# Editing an antibody Fv against a Bacteroidota carboxypeptidase regulatory-like domain-containing protein

The target is a carboxypeptidase regulatory-like domain-containing protein from Bacteroidota, possibly a single domain of it: MKKLVLLFVTAGILSQACERDLAFETLSITAPALEVQIEGVAQGTEYPKIDGATVEVLNSAGQSLATATTDAKGRVLFTGEQLKEKGVFTVMAQKDALSGEGTTPYLLLNDGVTLFTLTIQ

The starting Fv, numbered sequentially along each chain: VH: QVQLQQSGAELVRPGTSVKMSCKAAGYNFAKRELGWIKQRPGHGLEWIGDILAAENIINYNEKFKVKATLTADTSSVTAYMQLSSLTSEDSAIYYCTRIQFKSFAYWGQGTLVTVSA VL: DIVMTQSPSSLAMSVGQKVTLSCKSSQSLLDEDSKLNVLAWYQQKPGQSPKMLVYFASARGSGVPDRFIGSGSGTDFTLTISSVQAEDLADYFCQQSFSTPYTFGAGTKLELK

A model of the two together, with the target as the first chain:
Amino acid sequence: MKKLVLLFVTAGILSQACERDLAFETLSITAPALEVQIEGVAQGTEYPKIDGATVEVLNSAGQSLATATTDAKGRVLFTGEQLKEKGVFTVMAQKDALSGEGTTPYLLLNDGVTLFTLTIQ
Amino acid sequence: QVQLQQSGAELVRPGTSVKMSCKAAGYNFAKRELGWIKQRPGHGLEWIGDILAAENIINYNEKFKVKATLTADTSSVTAYMQLSSLTSEDSAIYYCTRIQFKSFAYWGQGTLVTVSA
Amino acid sequence: DIVMTQSPSSLAMSVGQKVTLSCKSSQSLLDEDSKLNVLAWYQQKPGQSPKMLVYFASARGSGVPDRFIGSGSGTDFTLTISSVQAEDLADYFCQQSFSTPYTFGAGTKLELK
């Protein structure tokens, strides 16, 4: 996690010595809740996995909650903390001229990771 | 296709108000942010504010919070901006824009407002 | 407010030349959670509304030709046109959405010789 790596770097000599007012913070590691798979239109029986697509997750009101870029396998993970509250979410994605959007099923955010596949075209 | 069609040019007198419209098509208007941008010749581009109609969530640039009023009507799929107490500083082209990926992804054609005594 | 400084203010180039436009912000535009720089580039041709070319510093907008390349991070950003075409005559603006109020640079005018 990004926050854990930063703490290790800044507290290098004695991690147990960072008790001062510096960073007695609860490190919040929220489990993944939504994995988004971005695919292109089928080419025969294969669906291309889209590397480097921009993905945005909106709540039911349309407010932006999180944004990320897909990896080489066309996937990105979002945590329950990023999604805030249980419910349904809109997933939007774009890579160059390809785009798409869809709505997730109802997510509880504490019930493991839901895989949501979105085709862009 | 995302389309934003703005109302026609306005020639108005100082001290009055003007209300312009932006009719949207091709996307979920109620649940996507719609922004407004001012362009004066020689003064560049300025963000005025944006509106998310579904929950009536409105964000204003503090500079424009008294000048501009943003509204939206989901039944007519139209956003509105009213400018009050007009001065010559309000003479500009005003654009509506659909916000996506925290950027102004699609733009209307602009509404020219000319404030003349 | 985040100040966006563009250079040069104007530039004259020949068709086929490489053009590099600079945009500097008064503070970092890097969002630590997403690791994306919240910066966009727009093209405005004479008499037209702006058109988005790039968002998140390096992602090309829909229908934008490959010759438009956004790069940079933190406070320093560039838009490169790898081989300028006649239709690229326009004003180019950078813009940040990292924090309100969202702000634009003053623009760079690209002219063809």

Every structure here, and every verdict on whether an edit helps or harms binding, is computed rather than measured.

## Heavy I57→F

Q: What does phenylalanine do at this CDR-H2 position?

A: It is predicted to diminish binding sharply. Heavy I57 rests against Q63 in a target loop, whereas the mutant cannot be placed reliably on the target. A rigid ring may be too bulky here.

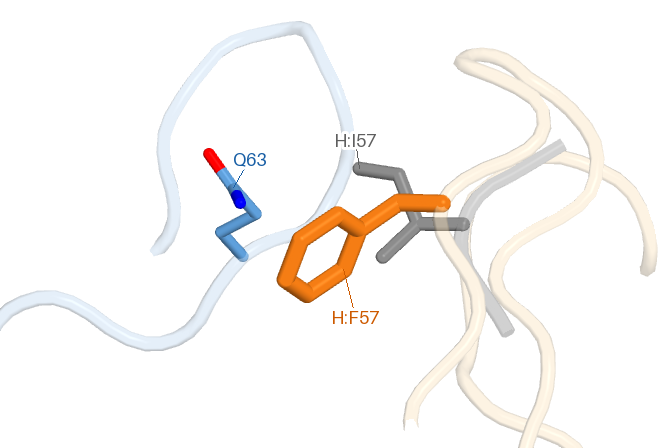
Heavy I57→F beside target Q63, with the old side chain gray, the new one orange and the target's residues blue. The close-ups each come from a single predicted structure, whose polar contacts are dashed; the discussion ignores those that don't recur across predictions.

## Light Y55→A

Q: How does alanine compare with this framework tyrosine?

A: Predicted binding is far weaker. Light Y55 lies against the target's strand residues T54 and Q94, and without it no dependable complex emerges. A methyl group probably cannot cover the surface that the ring does.

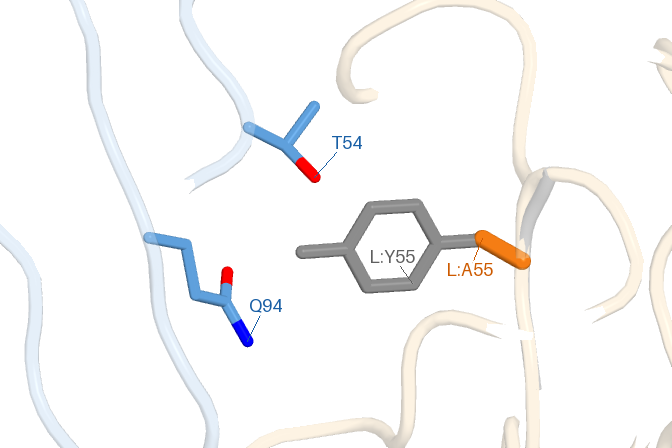
Light Y55→A laid onto the earlier design's pose, with target T54 and Q94.

## Heavy L52→S

Q: What follows from a small polar residue here in CDR-H2?

A: The mutant underperforms in silico. Heavy L52 nestles against target G62 and Q63, while serine instead hydrogen-bonds to the backbone of target A61. Heavy E33 now reaches target Q63 and light L36 reaches target A68, but heavy K31 loses its hydrogen bond to the target's S60 backbone. The gains apparently fail to repay the losses.

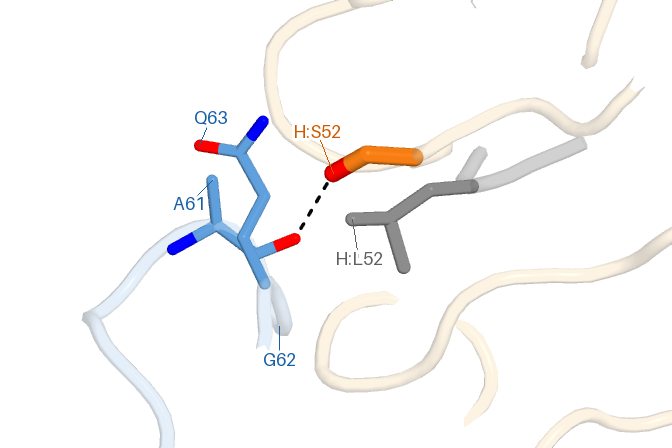
Heavy L52→S with target A61, G62 and Q63.

## Light R60→Y

Q: What happens when this CDR-L2 arginine becomes tyrosine?

A: The edit is predicted to be very damaging. Light R60 forms a salt bridge with D96 in a target loop, and the mutant's placement is uncertain. Neutral tyrosine cannot supply that charge pairing, which likely anchors the light chain.

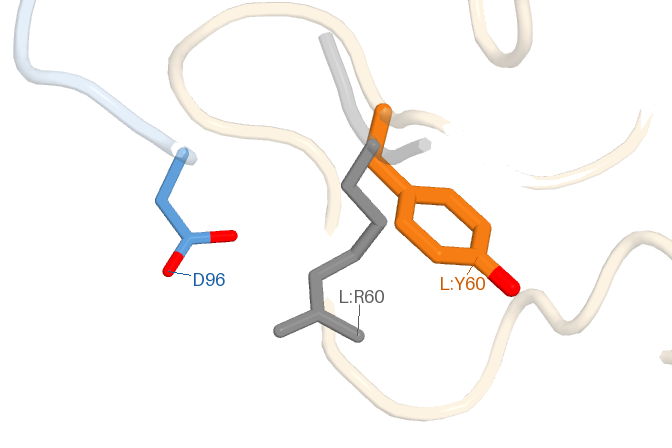
Light R60→Y with target D96.

## Heavy F101→Y / light D33→V

Q: How do these edits in CDR-H3 and CDR-L1 fare together?

A: They are expected to hurt badly. Heavy F101 sits against target T54, E56, A93 and Q94, and its backbone hydrogen-bonds to that E56. Light D33 has no lasting contact. The mutant yields no trustworthy model, and although an added hydroxyl could crowd the ring's site, neither edit can be blamed alone.

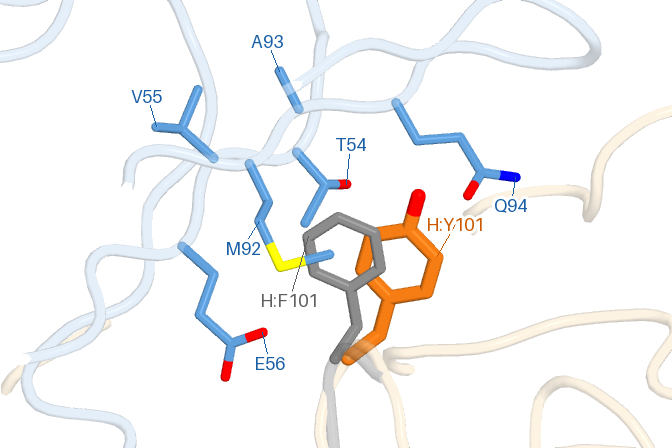
Heavy F101→Y laid onto the earlier design's pose, with target T54, V55, E56, M92, A93 and Q94.

## Heavy E55→I

Q: What comes of trading this CDR-H2 glutamate for isoleucine?

A: It is predicted to boost binding greatly, and the mutant becomes the running best. Heavy E55 touches target A61, while isoleucine meets both A61 and Q63. Heavy K31 also gains contact with target A61, though heavy I57 eases away from target Q63. A nonpolar side chain plausibly suits this uncharged stretch of loop better than a carboxylate, which is costly to strip of water.

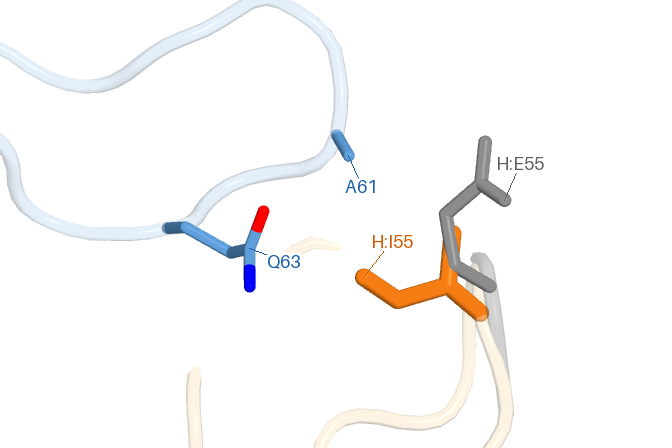
Heavy E55→I with target A61 and Q63.

## Heavy I57→L / light L30→F

Q: What is the effect of these hydrophobic swaps in CDR-H2 and CDR-L1?

A: Predicted binding is stronger, and both join heavy I55 in the running best. Heavy 57 only grazes target Q63 before and after, light 30 has no stable contact either way, and light L36 loses its contact with target T67. The contacts do not explain the gain, and neither edit can claim it alone.

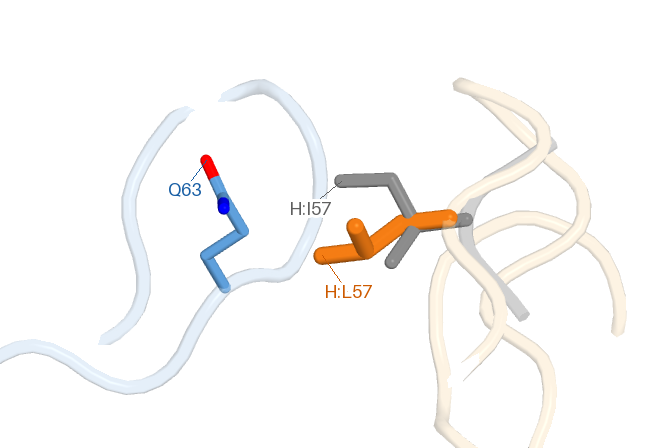
Heavy I57→L with target Q63.

## Heavy R98→S / light G61→E

Q: How does this pair of charge changes in CDR-H3 and CDR-L2 perform?

A: It underperforms the running best by far in silico. Heavy R98 brushes target M92, and light G61 skims target Q94 and D96. The mutant has no convincing placement. Glutamate might repel target D96, or losing arginine might unsettle CDR-H3, but the effects cannot be separated.

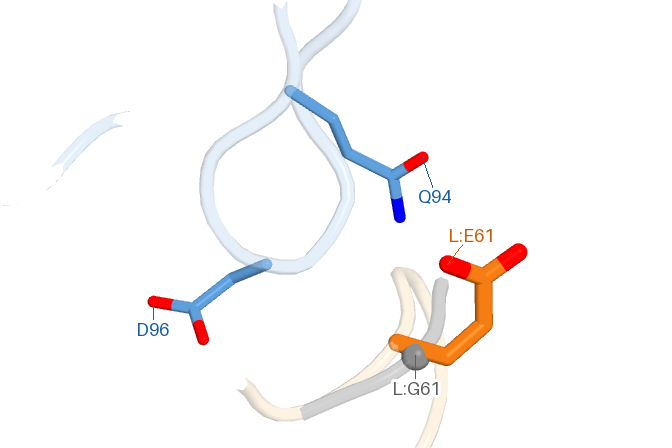
Light G61→E laid onto the earlier design's pose, with target Q94 and D96.

## Light F56→R

Q: What does arginine do in place of this CDR-L2 ring?

A: It is predicted to diminish binding severely. Light F56 lies across the target's strand residues T54 and T67, whereas the mutant finds no reliable fit. These threonines probably favor a flat, nonpolar partner over a flexible, charged one.

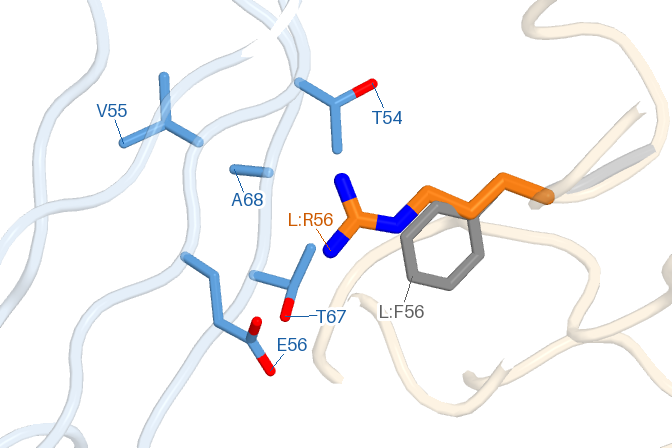
Light F56→R laid onto the earlier design's pose, with target T54, V55, E56, T67 and A68.

## Heavy F101→Q / light Y55→L

Q: What results when both of these aromatic residues are replaced?

A: Predicted binding is much weaker. Both rings normally press on target T54 and Q94, and the mutant's binding mode is unresolved. Losing their broad surfaces is a likely cause, though each edit's share is unknown.

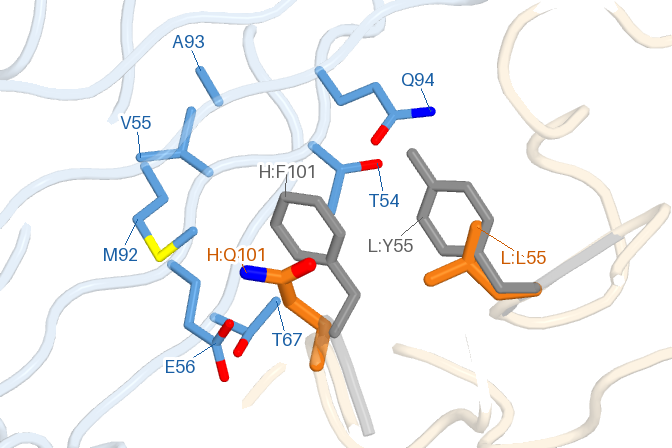
Heavy F101→Q / light Y55→L laid onto the earlier design's pose, with target T54, V55, E56, T67, M92, A93 and Q94.

## Light S34→T / light A59→D

Q: How do slightly larger residues fare at these CDR-L1 and CDR-L2 positions?

A: The pair is predicted to be highly damaging. Light S34 lightly touches target T67 and A68, and light A59 just reaches target T54. No credible complex is found after the edits. Extra bulk or the new charge may fit poorly, but either edit could be responsible.

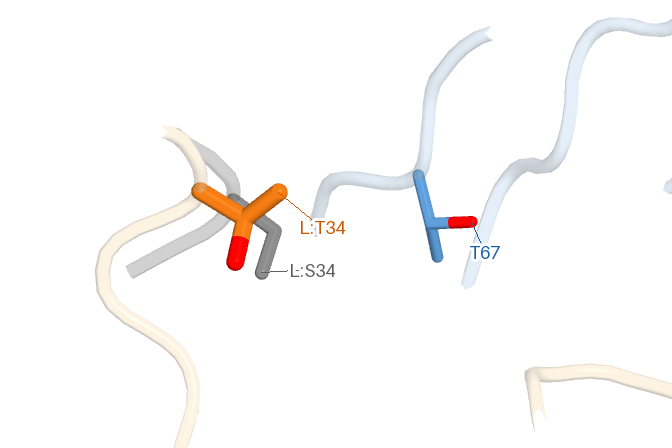
Light S34→T with target T67.

## Heavy E33→T

Q: What happens when this CDR-H1 glutamate becomes threonine?

A: The edit is expected to help, and it enters the running best. Neither residue holds a steady contact with the target, but heavy F101 now also reaches target V55 and M92. The benefit may be indirect, perhaps through loop positioning or the removal of a negative charge.

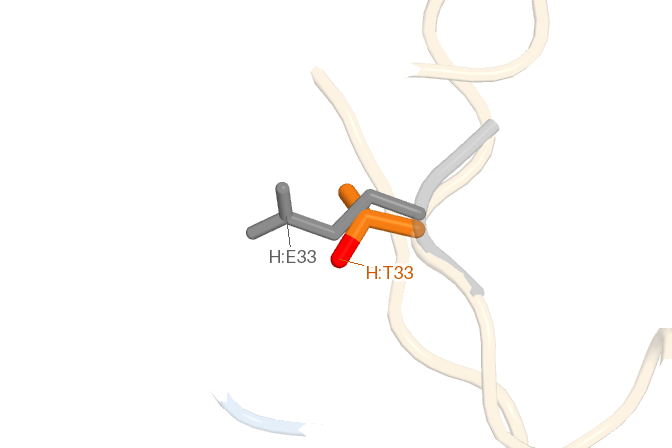
Heavy E33→T, with no target residue close enough to be drawn.

## Light L36→W

Q: What does tryptophan bring to this CDR-L1 position?

A: It is expected to hurt considerably. Light L36 now lies on target T67 and A68, and tryptophan extends to T69 as well. Light Y55 gains hydrogen bonds to target T54 and Q94, but heavy R32 and F101 both lose target M92. The larger side chain may shift the whole Fv, so added contacts need not mean a better fit.

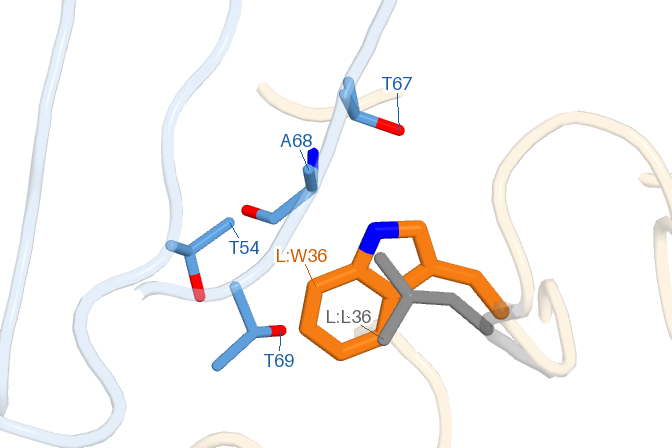
Light L36→W with target T54, T67, A68 and T69.

## Heavy S103→A

Q: What follows from removing this CDR-H3 hydroxyl?

A: The edit is predicted to be tolerated, with about the same outcome, and is not carried forward. Neither serine nor alanine engages the target consistently. Heavy F101 loses target V55 and M92 at no evident cost, so those contacts alone probably do not explain the gain from heavy E33→T.

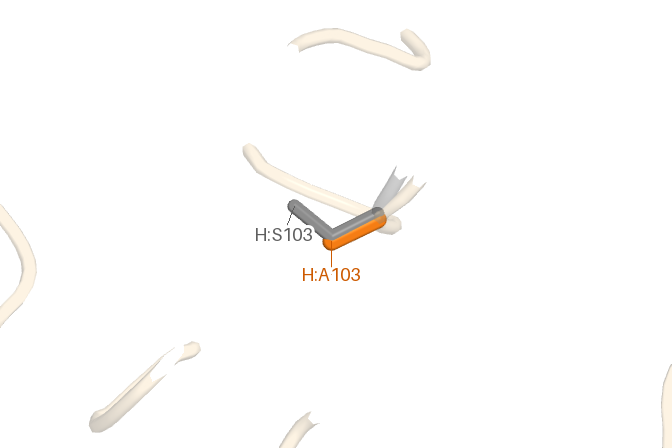
Heavy S103→A, with no target residue close enough to be drawn.

## Light L36→F

Q: How does phenylalanine compare with leucine here?

A: The mutant falls far short of the running best in silico. The ring keeps leucine's contacts with target T67 and A68. Light Y55 gains a hydrogen bond to target T54, while heavy F101 loses target M92. These small shifts hardly explain the drop, but together with tryptophan the result suggests that aromatic bulk fits poorly.

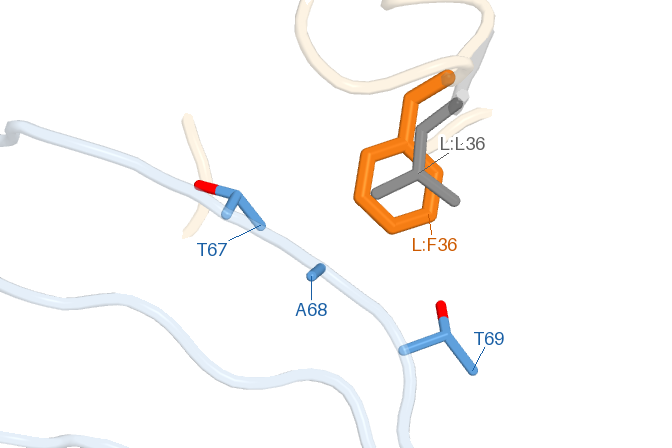
Light L36→F with target T67, A68 and T69.

## Heavy F101→L

Q: What does leucine do in place of this CDR-H3 phenylalanine?

A: Predicted binding is far weaker. Leucine keeps target T54 and E56, including the backbone hydrogen bond, but loses V55, M92, A93 and Q94. A new hydrogen bond from heavy Q100 to target Q94 does not make up for it. Hydrophobicity alone seems insufficient without the ring's reach across the strands.

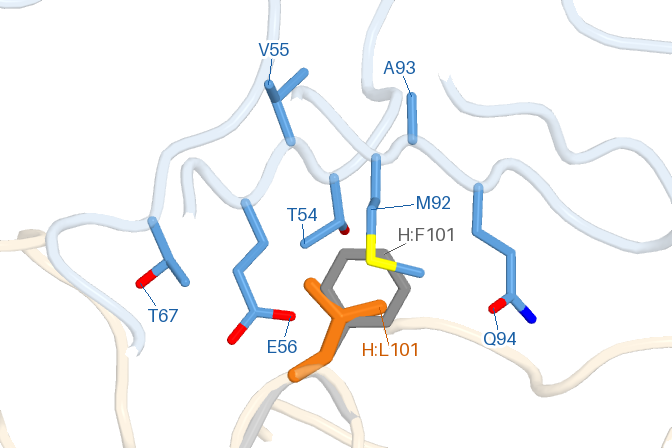
Heavy F101→L with target T54, V55, E56, T67, M92, A93 and Q94.

## The resulting design

The overall best carries heavy E33→T / heavy E55→I / heavy I57→L / light L30→F. Its predicted binding is far stronger than the starting design's, and its interface is modelled with confidence.

Its sequence is: VH: QVQLQQSGAELVRPGTSVKMSCKAAGYNFAKRTLGWIKQRPGHGLEWIGDILAAINLINYNEKFKVKATLTADTSSVTAYMQLSSLTSEDSAIYYCTRIQFKSFAYWGQGTLVTVSA VL: DIVMTQSPSSLAMSVGQKVTLSCKSSQSLFDEDSKLNVLAWYQQKPGQSPKMLVYFASARGSGVPDRFIGSGSGTDFTLTISSVQAEDLADYFCQQSFSTPYTFGAGTKLELK

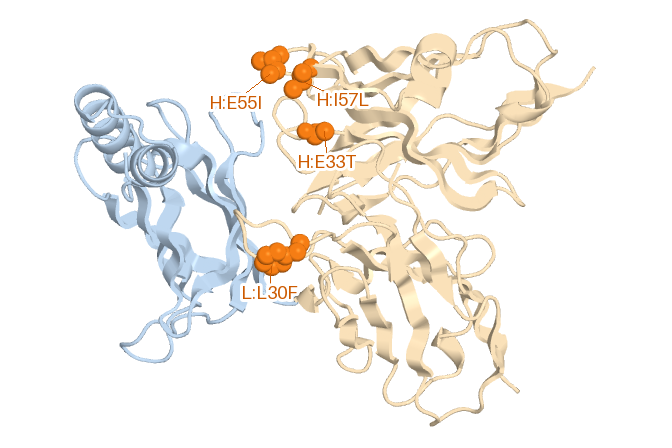
The whole final complex, with the target pale blue, the binder pale orange and side chains that differ from the start as orange spheres.

## What this target wants from a binder

The predictions favor aromatic cover for the target's strands: heavy F101 across T54 to E56 and M92 to Q94, light Y55 on T54, and light F56 on T54 and T67. The target's A61 to Q63 loop suits aliphatic side chains, supplied by heavy L52, I55 and L57, while target T67 and A68 prefer leucine at light 36.

Positive charges complete the modelled interface. Light R60 pairs with target D96. Heavy R32 pairs with target E101 and heavy K31 hydrogen-bonds to the target's S60 backbone, although neither binder residue is tested by an edit.

The predictions disfavor glutamate at heavy 33 and 55, serine at heavy 52, and rings at heavy 57 or light 36. They also argue against giving up the interface aromatics or the charge at light 60.